# Minibinder variants against a phage Cro-like repressor

The target was a phage Cro-like repressor from Lactobacillaceae.

Target sequence: MPKINLSFIKKRRQSLGLNQSEMAKRLGMSSKSNYSRYETGIYTFDSTHVPLLAAALKVSMDSLYTRKVSNLETLSNIPAQREEAVK

Starting binder: MNLTLEEQLRINQANERYVKKHFPSHPPKMYKAFLRYFRNEIKSLKKQLRVEYKATGRKPSPKFLLQ

In silico complex, binder last:
Amino acid sequence: MPKINLSFIKKRRQSLGLNQSEMAKRLGMSSKSNYSRYETGIYTFDSTHVPLLAAALKVSMDSLYTRKVSNLETLSNIPAQREEAVK
Amino acid sequence: MNLTLEEQLRINQANERYVKKHFPSHPPKMYKAFLRYFRNEIKSLKKQLRVEYKATGRKPSPKFLLQ
């Protein structure tokens, strides 16, 4: 499972002028401190947070994930899986 | 940078597609809640865009009108 890009979330929040208290409210979290633990990596965002993050940050959910998009990495994975599936 | 209403609409449409593709295996109430959220956002943005187009005289994109 790809990981959530915490750096992107922080930078995007700041670019929109949203403070952590406002993010907590939008995600249904009890406090700005609770949200801060997620944004700093002490807690881990789960799949139920992803749509709320996308809504709050006005971004696509795909953009929230740390996908190391590399043409080399992508190409090598696809051929290997296809070869196994044939058998 | 500030997103235009059209850009916001495209993002929410992409998010609706993402929910439909990746969340059907989640509990049905959760799947429906996420889907409803993005559909409501799309509906609200289309209303705002109609108001903005009326005020500015711009014509909406054909893709914006399709749903």

All structures and binding outcomes here were computed, and none was measured in an experiment.

## Design 1: M1S/P24A

M1S/P24A greatly raised the binder's predicted affinity. The starting binder could not be placed on the target with confidence, whereas this variant could. Neither Ser1 nor Ala24, both in binder loops, made steady contact with the target, so the contacts did not explain the gain, and neither mutation could be credited alone. The variant became the template, the best design so far, on which further mutations were made.

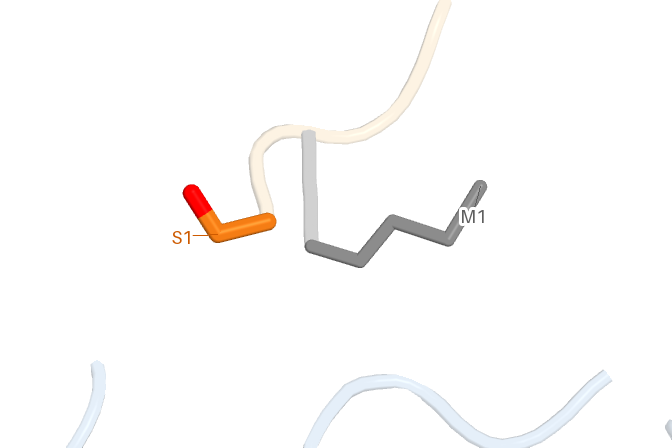
M1S, with the old binder laid onto the new pose, the old side chain gray and the new one orange; target residues, blue in close-ups, are too distant to be drawn. Throughout, dashed lines are the polar contacts of just the one model drawn; the discussion ignores those that don't recur across predictions.

## Design 2: N15S

The binder was altered by N15S, and its modelled grip loosened sharply. In the template, Asn15 of helix 1 hydrogen-bonded to the backbone of target Val59 and Met61 and lay against Ser60 and Met61. With serine, no reliable complex emerged. Its short side chain probably could not span the backbone groups reached by the asparagine amide, which can both donate and accept hydrogen bonds. Asn15 was kept.

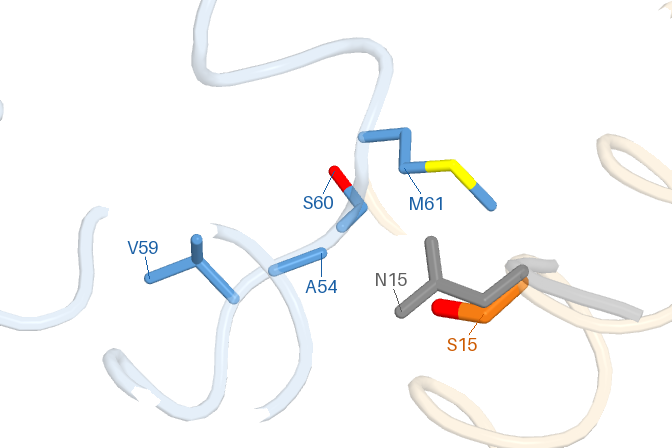
N15S laid onto the template's pose, with target Ala54, Val59, Ser60 and Met61.

## Design 3: N15T/Y18V

As a result of N15T/Y18V, much of the predicted affinity was lost. The mutations removed the hydrogen-bonding amide of binder Asn15 and the ring of Tyr18, also in helix 1, which had rested against target Met61 and Asp62. The binder's placement became uncertain. Both replacements are beta-branched and may also have destabilized the helix, but their effects were not separated. Neither was carried forward.

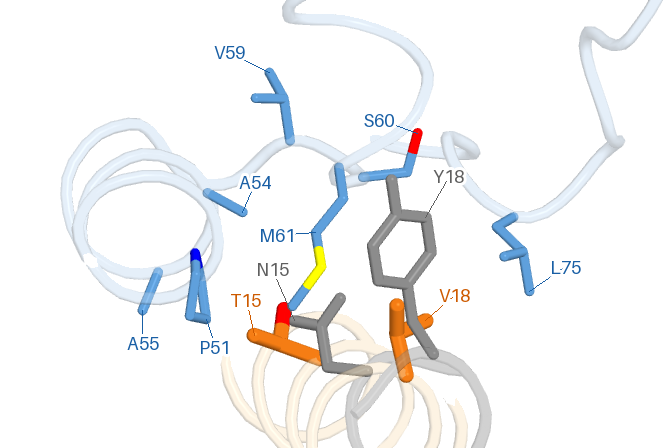
N15T/Y18V, with target residues including Val59, Ser60 and Met61.

## Design 4: N15Y

With N15Y, the binder was expected to bind far more loosely than the template. No convincing arrangement remained once binder Asn15, with its bonds to target Val59 and Met61, was replaced. Tyrosine is polar at its tip, but its ring was probably too bulky to fit so close to the target backbone. The template stayed as it was.

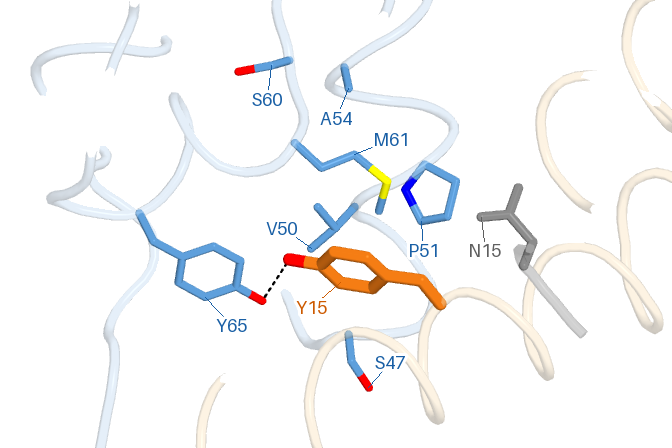
N15Y, with target residues including Pro51, Ala54, Ser60 and Met61.

## Design 5: F34V

Once F34V was introduced, the computed interaction weakened greatly. Phe34, in binder helix 2, had covered Pro51 and Leu52, a nonpolar patch on a target helix. The valine variant had no well-defined position on the target. Although hydrophobic, valine presumably lacked the reach and broad face of the ring, and the template retained Phe34.

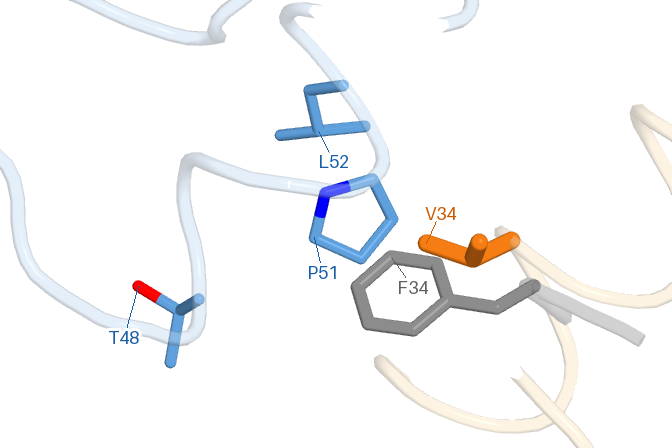
F34V, with target Thr48, Pro51 and Leu52.

## Design 6: F23Y

The F23Y variant, modelled with the target, appeared to be a much stronger binder. Phe23, in a binder loop, had rested against target Ser47 and Pro51. Tyr23 preserved those contacts and added a hydrogen bond to the Ser47 backbone, while binder Val19 gained contact with target Met61. The added hydroxyl probably anchored a ring that already fitted. This variant became the template.

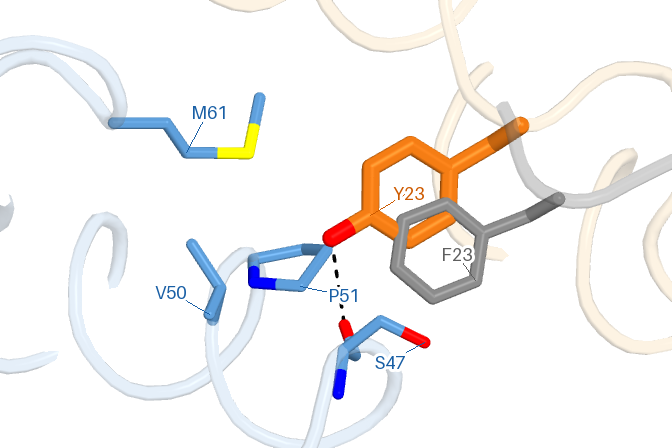
F23Y, with target Ser47, Val50, Pro51 and Met61.

## Design 7: R10A

R10A left the binder's predicted affinity essentially unchanged. Neither arginine nor alanine at this helix 1 position touched the target consistently, which suggested that the long, charged side chain contributed little to the interface. The mutation was not carried forward.

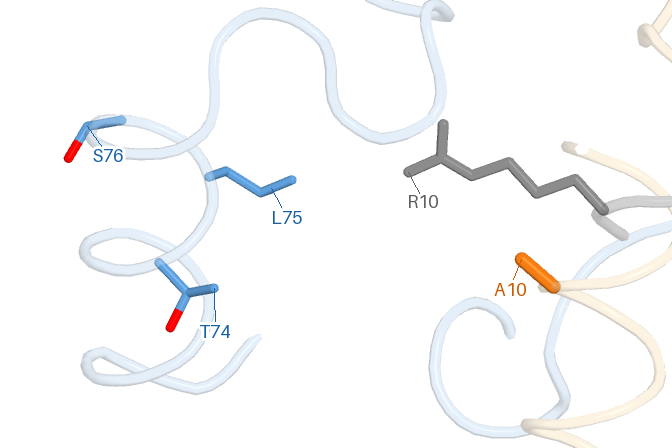
R10A, with target Thr74, Leu75 and Ser76.

## Design 8: F38L

The binder was changed by F38L, and its predicted hold became far looser. Phe38 of binder helix 2 had sat against target Pro51, and with leucine the complex could not be modelled confidently. Aromatic faces stack well against proline rings, an arrangement that the smaller, branched leucine probably could not reproduce. Phe38 stayed.

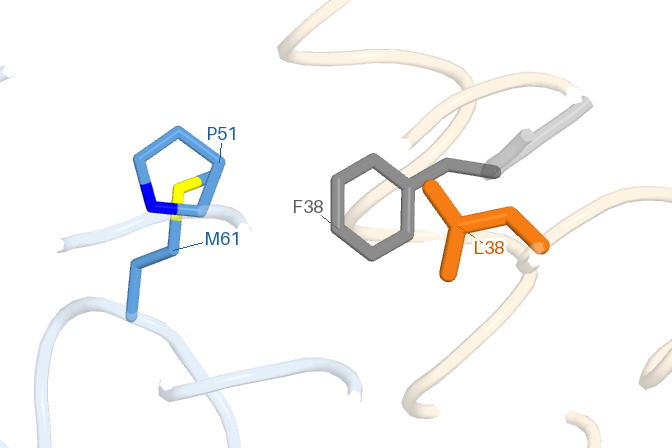
F38L, with target Pro51 and Met61.

## Design 9: Y37M

As a result of Y37M, the binder gained predicted affinity. In helix 2, Tyr37 had contacted only target Ala55, whereas Met37 reached Pro51 and Leu52 as well. The flexible, nonpolar methionine seemed to follow this hydrophobic surface more closely than the rigid ring had. Y37M joined the template.

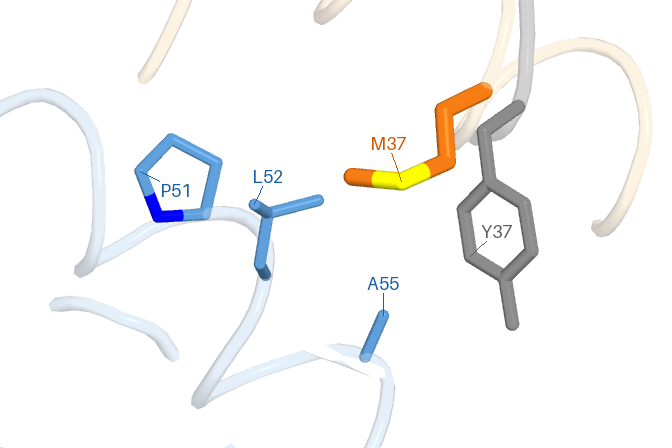
Y37M, with target Pro51, Leu52 and Ala55.

## Design 10: L3K/Y23R

With L3K/Y23R, the binder was predicted to bind more loosely. Binder Leu3 had only grazed target Arg12 and Lys58, while Tyr23 had bonded to Ser47 and leaned on Pro51. Neither new loop residue held a steady contact. Hydrogen bonds from binder Ser1 to target Arg12 and from binder His26 to target Ser47 also disappeared, although binder Gln8 gained one to the target's Lys58 backbone. Losing the tyrosine was a plausible cause, but it was not tested alone. Both mutations were dropped.

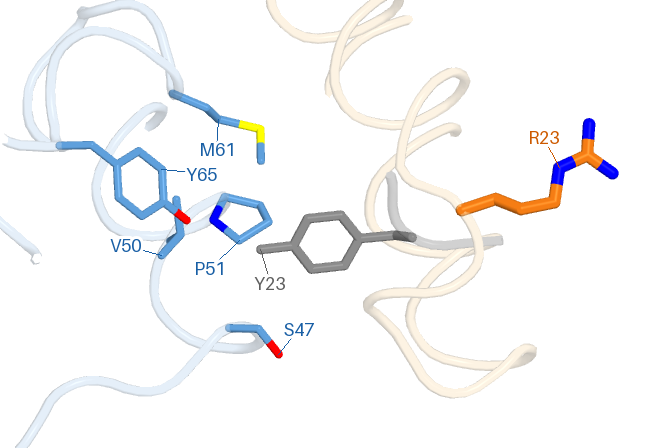
Y23R, with target Ser47, Val50, Pro51, Met61 and Tyr65.

## Design 11: Y18G

Once Y18G was introduced, the modelled interaction persisted at about the same strength. Binder Tyr18 had lain against target Met61 and Asp62, whereas glycine merely brushed Met61. Binder Ser1 also lost its hydrogen bond to target Arg12, and binder Asn15 its packing against Met61. These losses did not explain the even outcome, and the ring was apparently dispensable in this template. With no gain from the mutation, Tyr18 was retained.

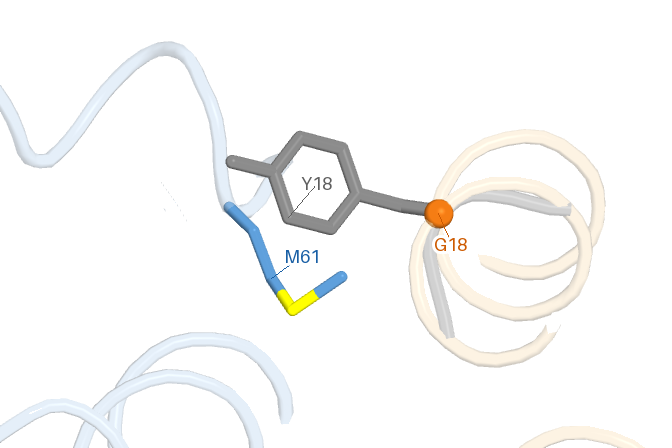
Y18G, with the old binder laid onto the new pose and target Met61 drawn.

## Design 12: K63A

Modelled in complex with the target, the K63A variant seemed a stronger binder. Position 63 lay in a loop near the binder's C terminus and had no lasting target contact as either lysine or alanine. Removing a positive charge might have eased repulsion from a target rich in lysine and arginine, but the contacts offered no explanation. The variant became the template.

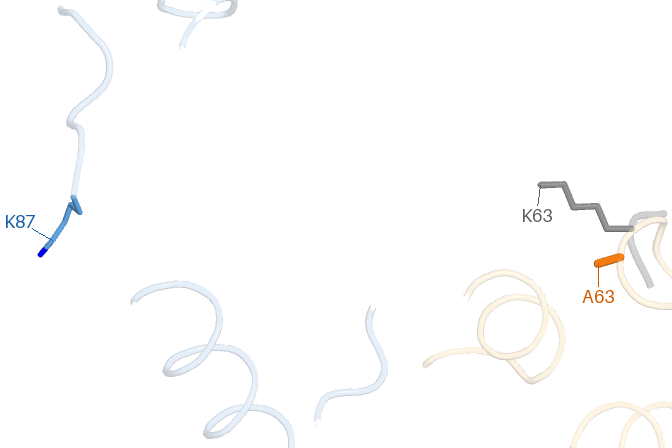
K63A, with target Lys87.

## Design 13: N15S

N15S, now made on the updated template, lowered predicted affinity. Binder Ser15 still touched target Met61 and bonded to its backbone, but lacked asparagine's bond to Val59 and contact with Ser60. Binder Ile11, Tyr18 and Tyr23 gained contacts with target Ser60, Tyr65 and Met61, respectively, while binder Phe38 lost target Ala55. Unlike in design 2, the complex remained well defined, perhaps because the mutations adopted since then supported it. The template kept Asn15.

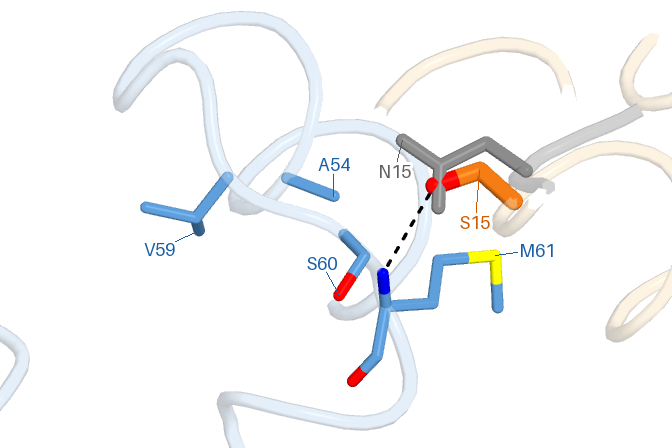
N15S, with target Ala54, Val59, Ser60 and Met61.

## Design 14: F34L

The binder was altered by F34L, which loosened its computed grip. Binder Phe34 had spanned target Thr48, Pro51 and Leu52, but leucine reached only Pro51, and binder Val19 lost contact with target Met61. Together with F34V, this suggested that the site needed the breadth of a ring as well as hydrophobicity. The mutation was set aside.

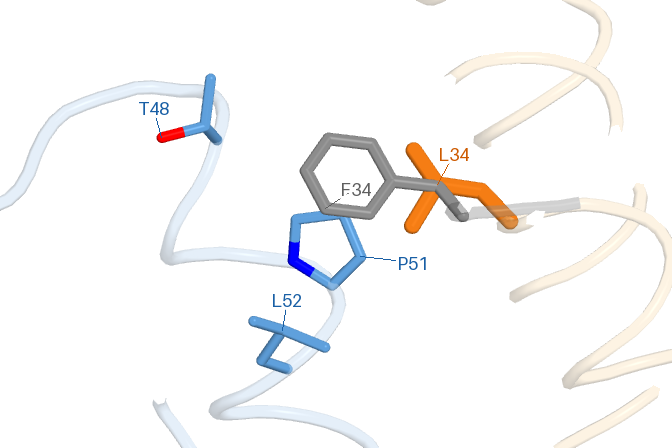
F34L, with target Thr48, Pro51 and Leu52.

## Design 15: F38W

As a result of F38W, predicted affinity was lost. Binder Phe38 had contacted target Pro51, Ala55 and Met61, and tryptophan kept these and added Ala54, so the contacts alone did not account for the decline. Since the smaller leucine had also fared worse, the site may have been closely matched to phenylalanine in size and shape. The template was unchanged.

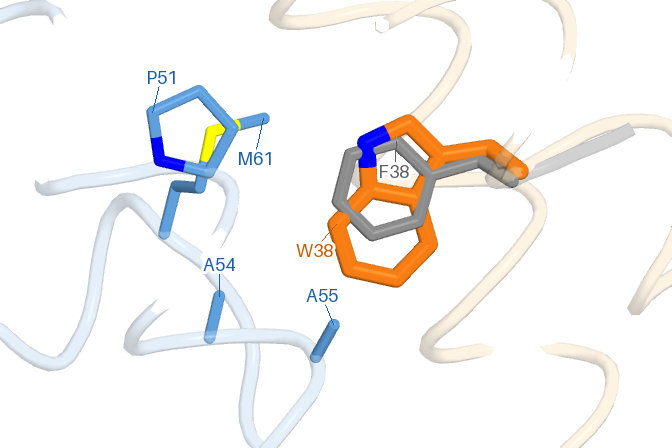
F38W, with target Pro51, Ala54, Ala55 and Met61.

## Design 16: S1V/N15W

Once S1V/N15W was introduced, the predicted interaction weakened severely. Binder Ser1 had made only glancing contact with target Arg12, Ser15 and Leu16, while binder Asn15 had held the backbone of target Val59 and Met61. The variant could not be positioned reliably. A bulky tryptophan disrupting those bonds would be consistent with N15Y, though a contribution from S1V could not be excluded. Neither mutation was kept.

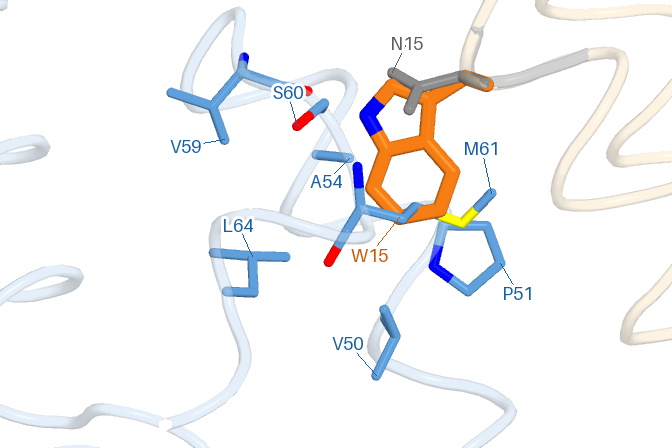
N15W laid onto the template's pose, with target residues including Ala54, Val59, Ser60 and Met61.

## The best design

Design 12, carrying M1S/F23Y/P24A/Y37M/K63A, was the best overall. It had a confidently modelled interface and was predicted to bind far better than the starting binder.

Final sequence: SNLTLEEQLRINQANERYVKKHYASHPPKMYKAFLRMFRNEIKSLKKQLRVEYKATGRKPSPAFLLQ

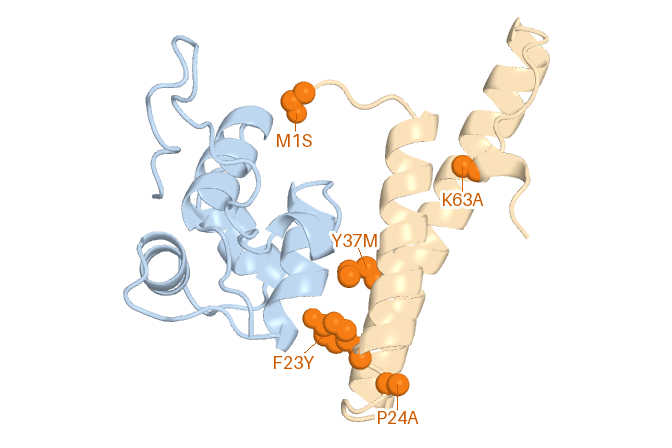
The whole final complex, with the target pale blue, the binder pale orange and the side chains that differ from the start as orange spheres.

## What this target wants from a binder

The predictions favored a binder that covered the nonpolar surface of target Pro51, Leu52, Ala55 and Met61 and hydrogen-bonded to the backbone on either side. On the binder, that meant asparagine at 15 for the target's Val59–Met61 backbone and tyrosine at 23 for its Ser47 backbone. Between them, helix 2 did best with phenylalanine at 34 and 38 and a flexible methionine at 37. Binder Ile11, Val19, His26 and Met30 added contacts with target Lys58 and Val59, Met61, Ser47 and Thr48, respectively, but were never varied.

The predictions disfavored smaller or bulkier replacements for binder Asn15, smaller aliphatic residues at 34 or 38, and tryptophan at 38. Arginine at 23 was also unfavorable, at least alongside L3K. Binder Arg10 and Tyr18 could each be trimmed with little predicted effect, while M1S/P24A and K63A were favored for reasons that direct contacts did not reveal.